# Fitting a minibinder to a Kocuria NUDIX protein

A protein surface that mixes oily side chains with charged ones poses an awkward chemical problem. Covering the oily parts is favorable, but it can also strip water from neighboring polar groups, which then need new partners. The site considered here, on a NUDIX domain-containing protein from Kocuria, presented that mixture across strands, loops and helices.

Target sequence: MATRAGAYAVVVEDGKILLSRWVPRNPAMQPSWTLPGGGMEAREQPEDTAVREVFEETGYTVELQELLGVSSFYIDAERRVTPGDGLLHALRVVYRARVTGGSLTPEVDGSSDDARWIPIADLHQYPHLDLVEVGLTMAGLEVNA

Starting binder, a helical miniprotein of 68 residues: MRVEFKNEEHFQKFLDLLEKVLSAKNQEEREKYIKEVIKELRENAGTEDYSDKELKSFADAKMMYLFG

Backbone model:
Amino acid sequence: MATRAGAYAVVVEDGKILLSRWVPRNPAMQPSWTLPGGGMEAREQPEDTAVREVFEETGYTVELQELLGVSSFYIDAERRVTPGDGLLHALRVVYRARVTGGSLTPEVDGSSDDARWIPIADLHQYPHLDLVEVGLTMAGLEVNA
Amino acid sequence: MRVEFKNEEHFQKFLDLLEKVLSAKNQEEREKYIKEVIKELRENAGTEDYSDKELKSFADAKMMYLFG
């Protein structure tokens, strides 16, 4: 079994949430908006990961204000997609954060290609991963169903 | 959450649906395939007791693993 841990940030200002746009490897597939964040690198703490990834993807330096929550999944490796993979435990650590520096500068040559302040009320207009809604729920900022 | 597909055919169907979600041309088509992913998980992957939100979150994580 392998565990993949990622760390992510919920940054909200004036009713807008800071998101980055994830780009699938296959260019025929459509990008999806998500919380800025990503996988932990060797010897990182989750806090380091969240701050680093927000900077890489959005250009902002942030201060983490609190741990909002942790979500995790087990992905069944018995129905293999990649040879040699075992059971995968995907662990996602989510922080509340605020901008302390930098300027909005989307990533170049990475797994994301855009970053924006998106009004929470307009999220239905943007294709997005459920992690955005998970983070908003954790932060007490749910979009009405 | 632990996901265990009934057989290889259902696992392949799940993977095909994930590709359709990411290849959808508009939000309506994307939502259609998301609903089909949730149904496949609920009926054929031992996850009938999980909420739609939990199943969608799993599917999104799997998409990022497979296609990111």

Nothing was measured at the bench: all structures and effects on binding are a model's predictions. A script chose the changes and applied them to the best design so far, called the parent sequence.

At the start, the binder's first helix touched target Trp22, Met29 and the stretch from Arg79 to Val81. Its second helix reached target Ser32 and Pro127, and its third lay across target Phe73, Ile75, Leu129 and Asp130.

## Design 1: N26T

N26T was predicted to be advantageous and was kept. Asn26, in a binder loop, had no lasting contact with the target, and Thr26 only grazed target Pro127. Next door, however, binder Lys25 settled against target Gln30, while binder Gln27 met target Pro127 and hydrogen-bonded to the His128 backbone. Binder Arg30 lost its contact with that proline. Threonine's branched side chain may have helped by positioning its neighbors.

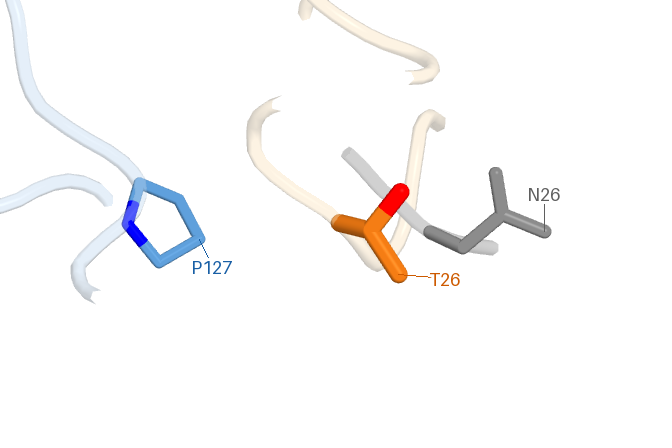
N26T beside target Pro127, with the old side chain in gray, the new one in orange and the target in blue. In every panel, a dashed line is a polar contact in that particular model; only those that persist from model to model count as bonds in the text.

## Design 2: E8Q, S23N and Y65F

Together, E8Q, S23N and Y65F were predicted to be damaging, so the parent sequence stayed. In the binder's first helix, position 8 traded a light touch on target Arg79 for packing against Val81, while position 23 remained peripheral. In the third helix, removing the hydroxyl of Tyr65 preserved contact with target Leu88 but not Arg4. Binder Asp60 and Ala61 also lost contacts, suggesting a less well seated helix, though no single change could be blamed.

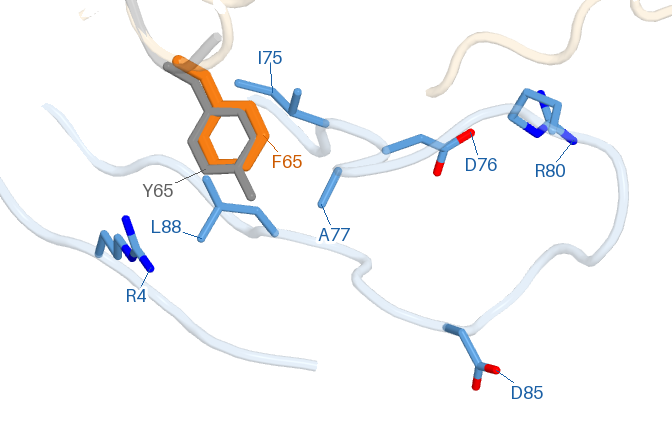
Y65F among target residues including Arg4, Ile75 and Leu88.

## Design 3: Q12M, L22T and K62R

The combination of Q12M, L22T and K62R was predicted to be severely damaging and was dropped. The binder could not be placed reliably, leaving only the old contacts as clues. Binder Gln12 had skimmed target Arg79, binder Lys62 had rested on target Ile75, and binder Leu22 had nestled against target Trp22 and Met29. Threonine, shorter and more polar than leucine, may have suited that last patch poorly.

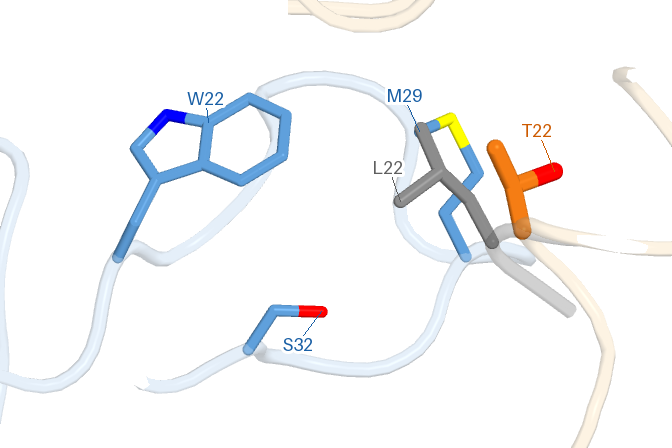
L22T with target Trp22, Met29 and Ser32.

## Design 4: E4I, F11H and Y65H

E4I, F11H and Y65H were predicted to be highly damaging as a set, and were discarded. No dependable binding arrangement emerged. Binder Glu4 had lacked a steady partner, but Phe11 had leaned on target Arg79, and binder Tyr65 on target Arg4 and Leu88. Smaller, more polar histidines plausibly weakened this packing.

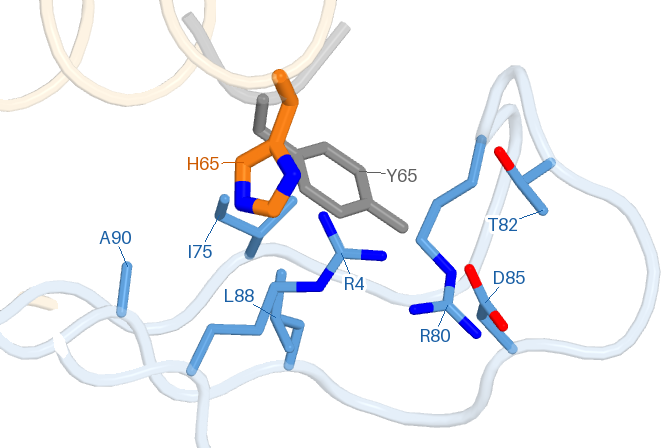
Y65H laid onto the earlier design's pose, near target Arg4, Ile75, Leu88 and Ala90.

## Design 5: D60S

The single change D60S was predicted to be advantageous and entered the parent sequence. Asp60, in the binder's third helix, had formed a salt bridge with target Arg92, touched Leu129 and hydrogen-bonded to the backbone of Asp130 and Leu131. Serine retained only the packing and backbone bond with Asp130.

Removing a negative charge beside target Asp130 and Glu133 may have outweighed those losses. Binder Lys56 also gained a salt bridge to target Glu133, although binder Glu31 came close to that same acid.

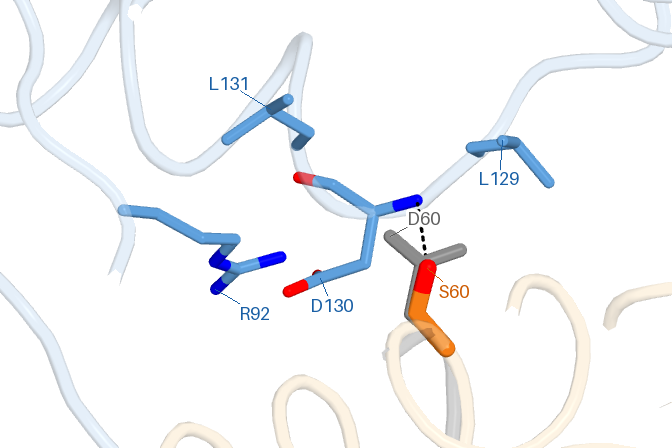
D60S with target Arg92, Leu129, Asp130 and Leu131.

## Design 6: N7S

N7S was predicted to be tolerated, with essentially no effect, and was not adopted. Neither asparagine nor serine at this binder loop position held on to the target, consistent with a neutral swap between small polar residues.

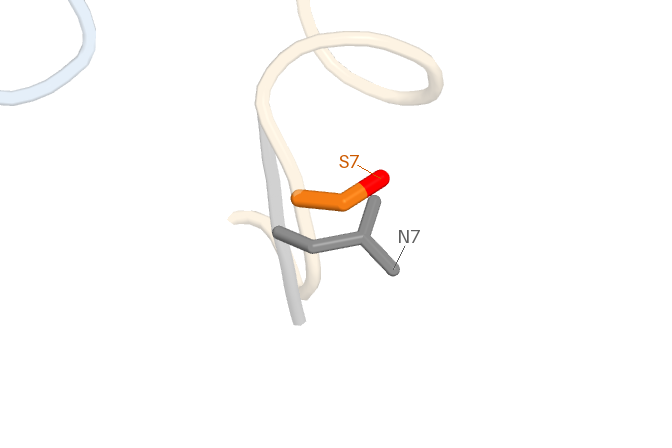
N7S, with no target residue close enough to be drawn.

## Design 7: K53R

The prediction for K53R was neutral, leaving the parent sequence unchanged. Lys53, in the binder's third helix, had brushed target Thr137 and Glu142, whereas arginine formed salt bridges with target Asp130 and Glu133. Binder Glu8 also gained contact with target Val81. The new charge pairs may only have repaid the cost of displacing water and restraining a flexible side chain.

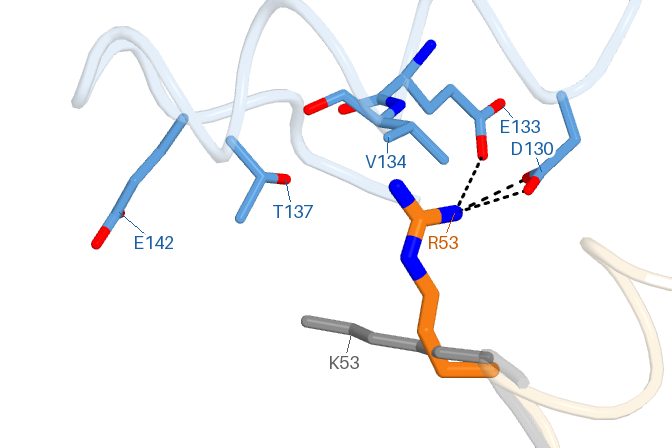
K53R near target Asp130, Glu133, Thr137 and Glu142.

## Design 8: M1Q, S23Q and G68W

Combining M1Q, S23Q and G68W was predicted to be strongly damaging, and none was retained. In the parent, binder Met1 had paired its backbone with that of target Tyr74. Binder Ser23 had lightly touched target Met29 and Gln30, and the terminal Gly68 had just reached target Trp22 and Arg25. Without a trustworthy model of the new complex, the cause remained unclear.

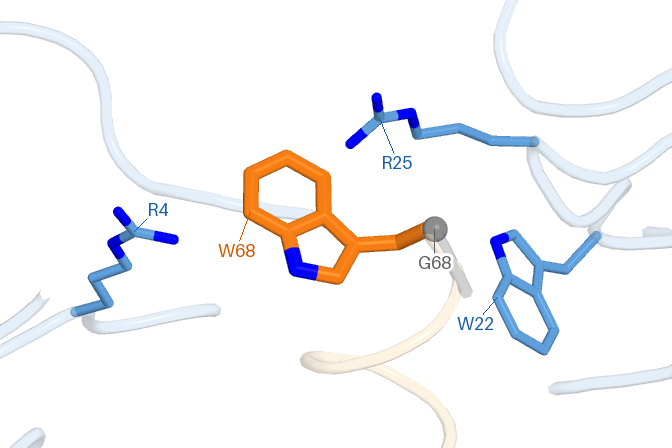
G68W with target Arg4, Trp22 and Arg25.

## Design 9: G68W

On its own, G68W was predicted to be damaging, though less so than the preceding trio, and glycine stayed. The tryptophan replaced glancing contacts with packing against target Trp22 and Ser111, and its backbone hydrogen-bonded to target Arg25. Those gains did not explain the result. Perhaps the binder's tip needed glycine's small size or flexibility.

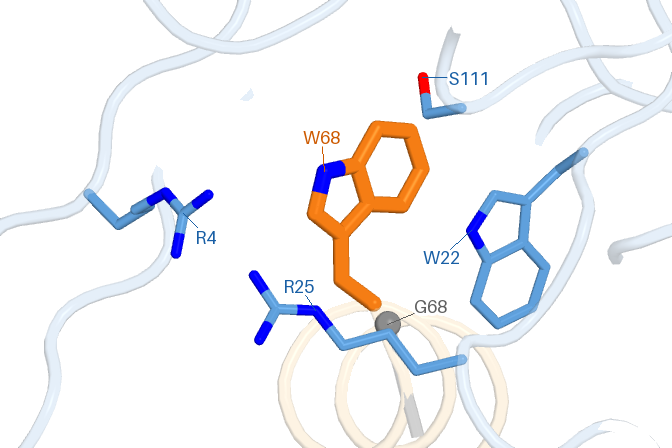
G68W with target Arg4, Trp22, Arg25 and Ser111.

## Design 10: R2Y, M64H and L66Y

R2Y, M64H and L66Y were jointly predicted to be advantageous, and all were carried forward. Binder Tyr2 lay against target Asp76, which arginine had hardly reached, and binder His64 preserved methionine's contacts with target Trp22 and Leu129. Where binder Leu66 had lacked a stable partner, tyrosine rested on target Arg79 and Val81, hydrogen-bonded to the Arg79 backbone, and used its own backbone to bond with target Arg25.

The binder also shifted. Its Glu8 gained a salt bridge to target Arg79, and its Arg30 and Lys62 bonded to the target backbone, while its Gln27 lost contacts around target His128. The benefit could not be assigned to one change.

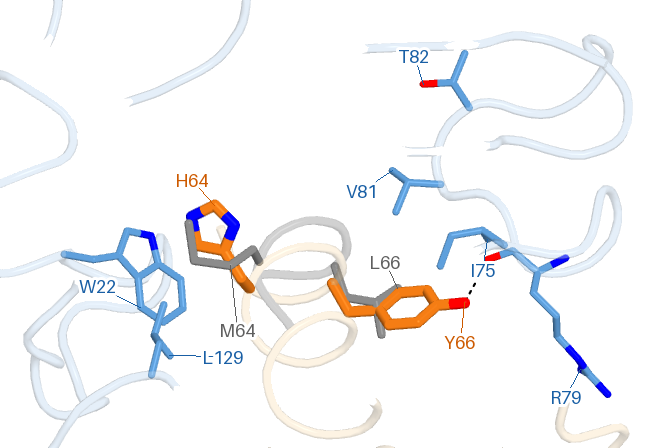
L66Y and M64H near target Trp22, Arg79, Val81 and Leu129.

## Design 11: E8K

Reversing a charge with E8K was predicted to be severely damaging, so Glu8 remained. The salt bridge from the binder's first helix to target Arg79 vanished, and lysine found no steady partner, plausibly because the arginine repelled it. Binder Arg30, Lys62 and Tyr65 lost contacts too. New interactions between binder Met1 and the target strand from Ser72 to Tyr74 did not compensate.

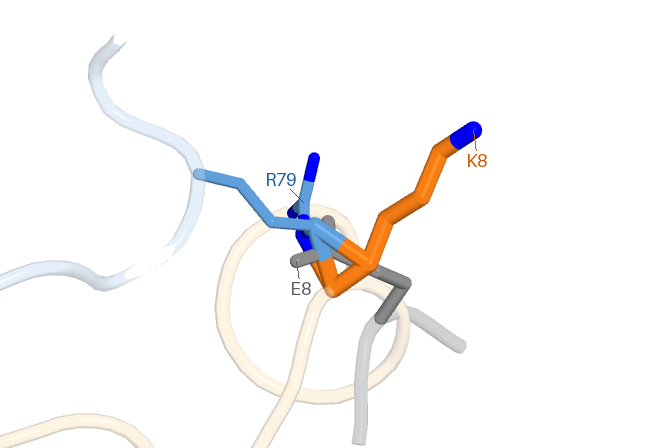
E8K with target Arg79.

## Design 12: E8N, E19K and G68N

The set E8N, E19K and G68N was predicted to be very damaging and was rejected. The binder's placement became uncertain. Its Glu8 had paired with target Arg79, its Glu19 had lain against target Met29, and its Gly68 backbone had bonded to target Arg25. Losing the charge at position 8 was a plausible contributor, given E8K, but the other changes could also have mattered.

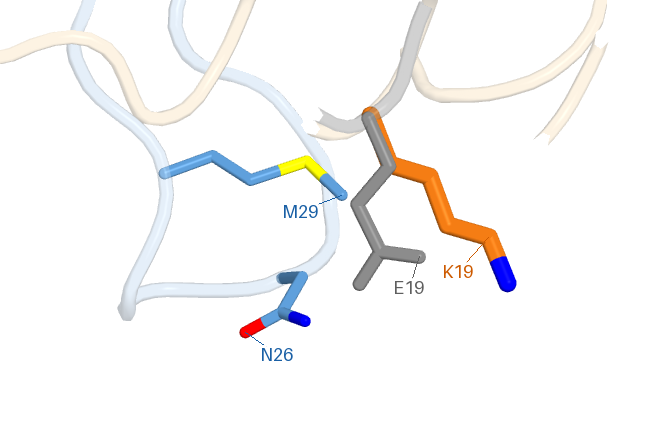
E19K laid onto the earlier design's pose, beside target Asn26 and Met29.

## Design 13: F5M, L22F and Y66K

F5M, L22F and Y66K together were predicted to be heavily damaging and went no further. No convincing complex was found. Binder Phe5 had made no regular target contact, though it might have supported the fold. Phenylalanine at position 22 may have fitted poorly where leucine had met target Trp22 and Met29. Lysine at position 66 would have put a positive charge where a ring had rested on target Arg79.

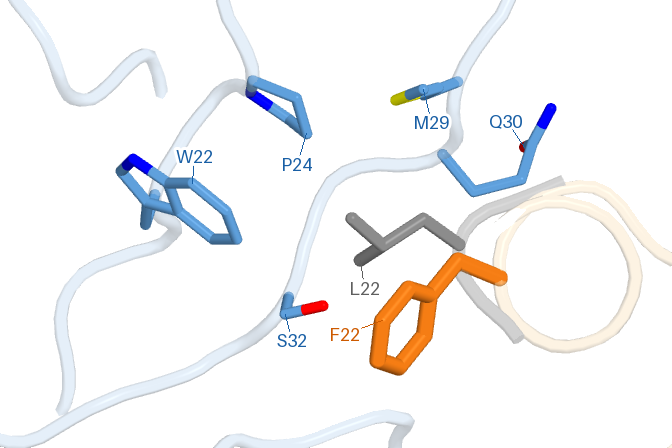
L22F laid onto the earlier design's pose, near target Trp22, Pro24, Met29 and Gln30.

## Design 14: K25N, E31N and K62Y

K25N, E31N and K62Y together were predicted to be strongly advantageous and joined the parent sequence. Like the lysine before it, binder Tyr62 lay on target Ile75, but its hydrogen bond went to the backbone of Asp76 instead of Tyr74. A ring with a polar tip seemed well suited to an oily side chain beside accessible backbone. Binder Met1 and Tyr2 gained contacts nearby, while Arg30 and Tyr65 lost some.

Binder Asn25 stayed at the fringe, and Asn31 had no persistent contact, although removing Glu31 may have eased repulsion from the target's acidic patch. The contributions were not separated.

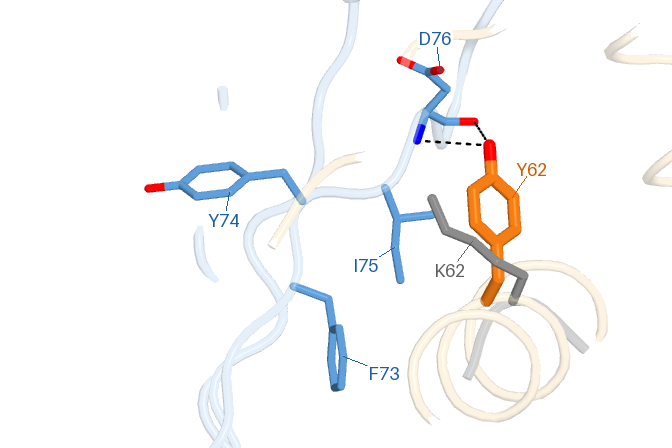
K62Y along target Phe73, Tyr74, Ile75 and Asp76.

## Design 15: F11L, E29G and F58Y

Making F11L, E29G and F58Y was predicted to be advantageous, and the result became the parent sequence. Tyr58, in the binder's third helix, kept phenylalanine's contact with target Phe73 and added a hydrogen bond to the Tyr74 backbone, a possible source of the shared gain. Binder position 11 gave up its contact with target Arg79, and position 29 stayed off the interface. Elsewhere, binder Tyr65 reached target Arg92, while binder Ser57 lost its bond to target Asp130.

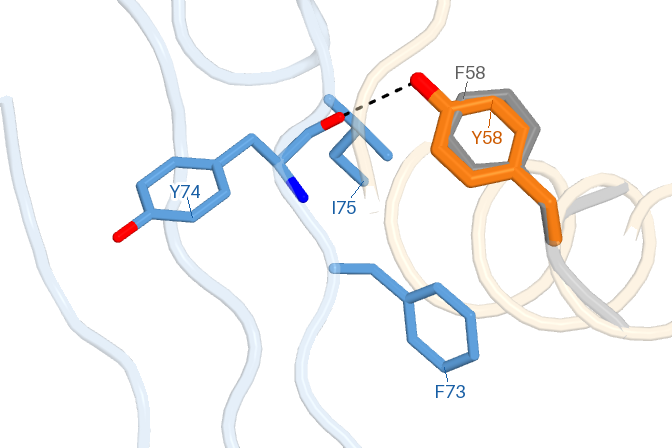
F58Y with target Phe73, Tyr74 and Ile75.

## Design 16: Q27V, S57Y and Y62R

Q27V, S57Y and Y62R were predicted to be damaging in combination and were not kept. Gln27, in the binder's second helix, had packed against target Pro127 and hydrogen-bonded to the backbone and side chain of His128. Valine's side chain could make no such bonds and only skirted that region.

Binder Tyr57 replaced serine's faint contacts with broad packing and hydrogen bonds to target Ser71 and Arg92. Binder Arg62 stayed on target Ile75, trading a bond to the Asp76 backbone for a salt bridge with its side chain. The losses at positions 27 and 62 may have outweighed the gains, or the added bulk may have carried its own cost.

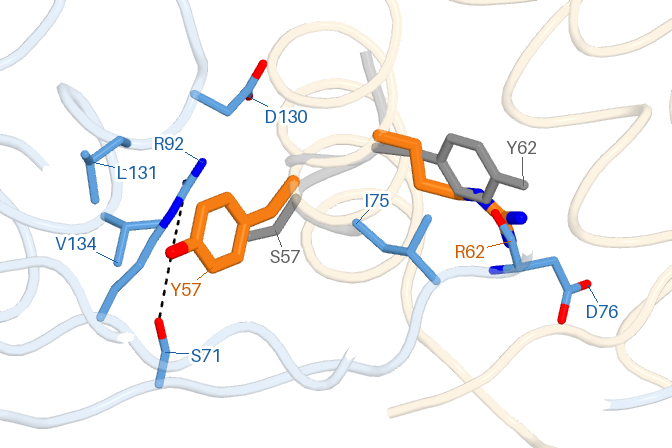
S57Y and Y62R near target Ser71, Ile75, Asp76, Arg92 and Asp130.

## The final sequence

Design 15 was the best overall, predicted to be far better than the start and with a confidently modelled interface. It carried R2Y, F11L, K25N, N26T, E29G, E31N, F58Y, D60S, K62Y, M64H and L66Y.

Final sequence: MYVEFKNEEHLQKFLDLLEKVLSANTQEGRNKYIKEVIKELRENAGTEDYSDKELKSYASAYMHYYFG

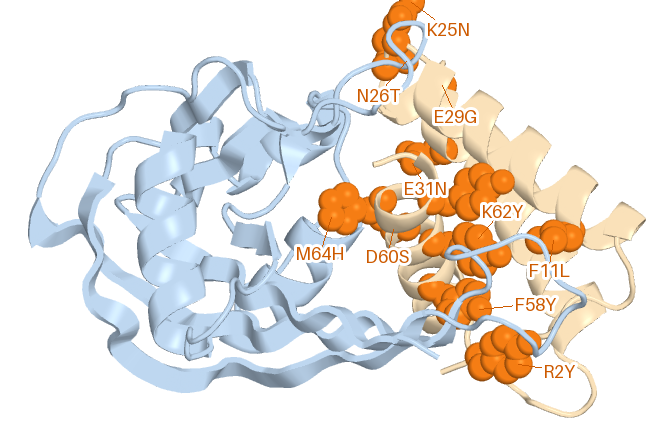
The whole final complex, with the target in pale blue, the binder in pale orange and side chains that differ from the start as orange spheres.

## What this target wants from a binder

The predictions favored aromatic side chains along the target's strands, especially tyrosines able to combine packing with hydrogen bonding. Binder Tyr58 and Tyr62 covered target Phe73 and Ile75 while bonding to the adjacent backbone. Binder Tyr65 lay against target Ile75, Leu88, Ala90 and Arg92, and binder Tyr66 ended up on target Ala77. At the binder's N terminus, the Met1 backbone paired with target Ser72 and Tyr74, with binder Tyr2 packing alongside.

Around target Trp22 and Met29, the favored designs kept leucine at binder position 22 and phenylalanine at 67, with methionine or histidine at 64. Near target His128, Asp130 and Glu133, they used polar residues: threonine at binder position 26, a hydrogen-bonding glutamine at 27, a positive lysine at 56 and a small, neutral serine at 60. Glutamate was favored at position 8, although its salt bridge to target Arg79 was not among the final contacts.

Single changes argued against lysine at binder position 8, aspartate at 60 and tryptophan at 68. Replacing binder Leu22 or Tyr65 also looked risky, though this was only tried alongside other changes. Extra bulk and extra salt bridges did not reliably improve predicted binding, which seemed to depend more on matching each patch's shape and charge.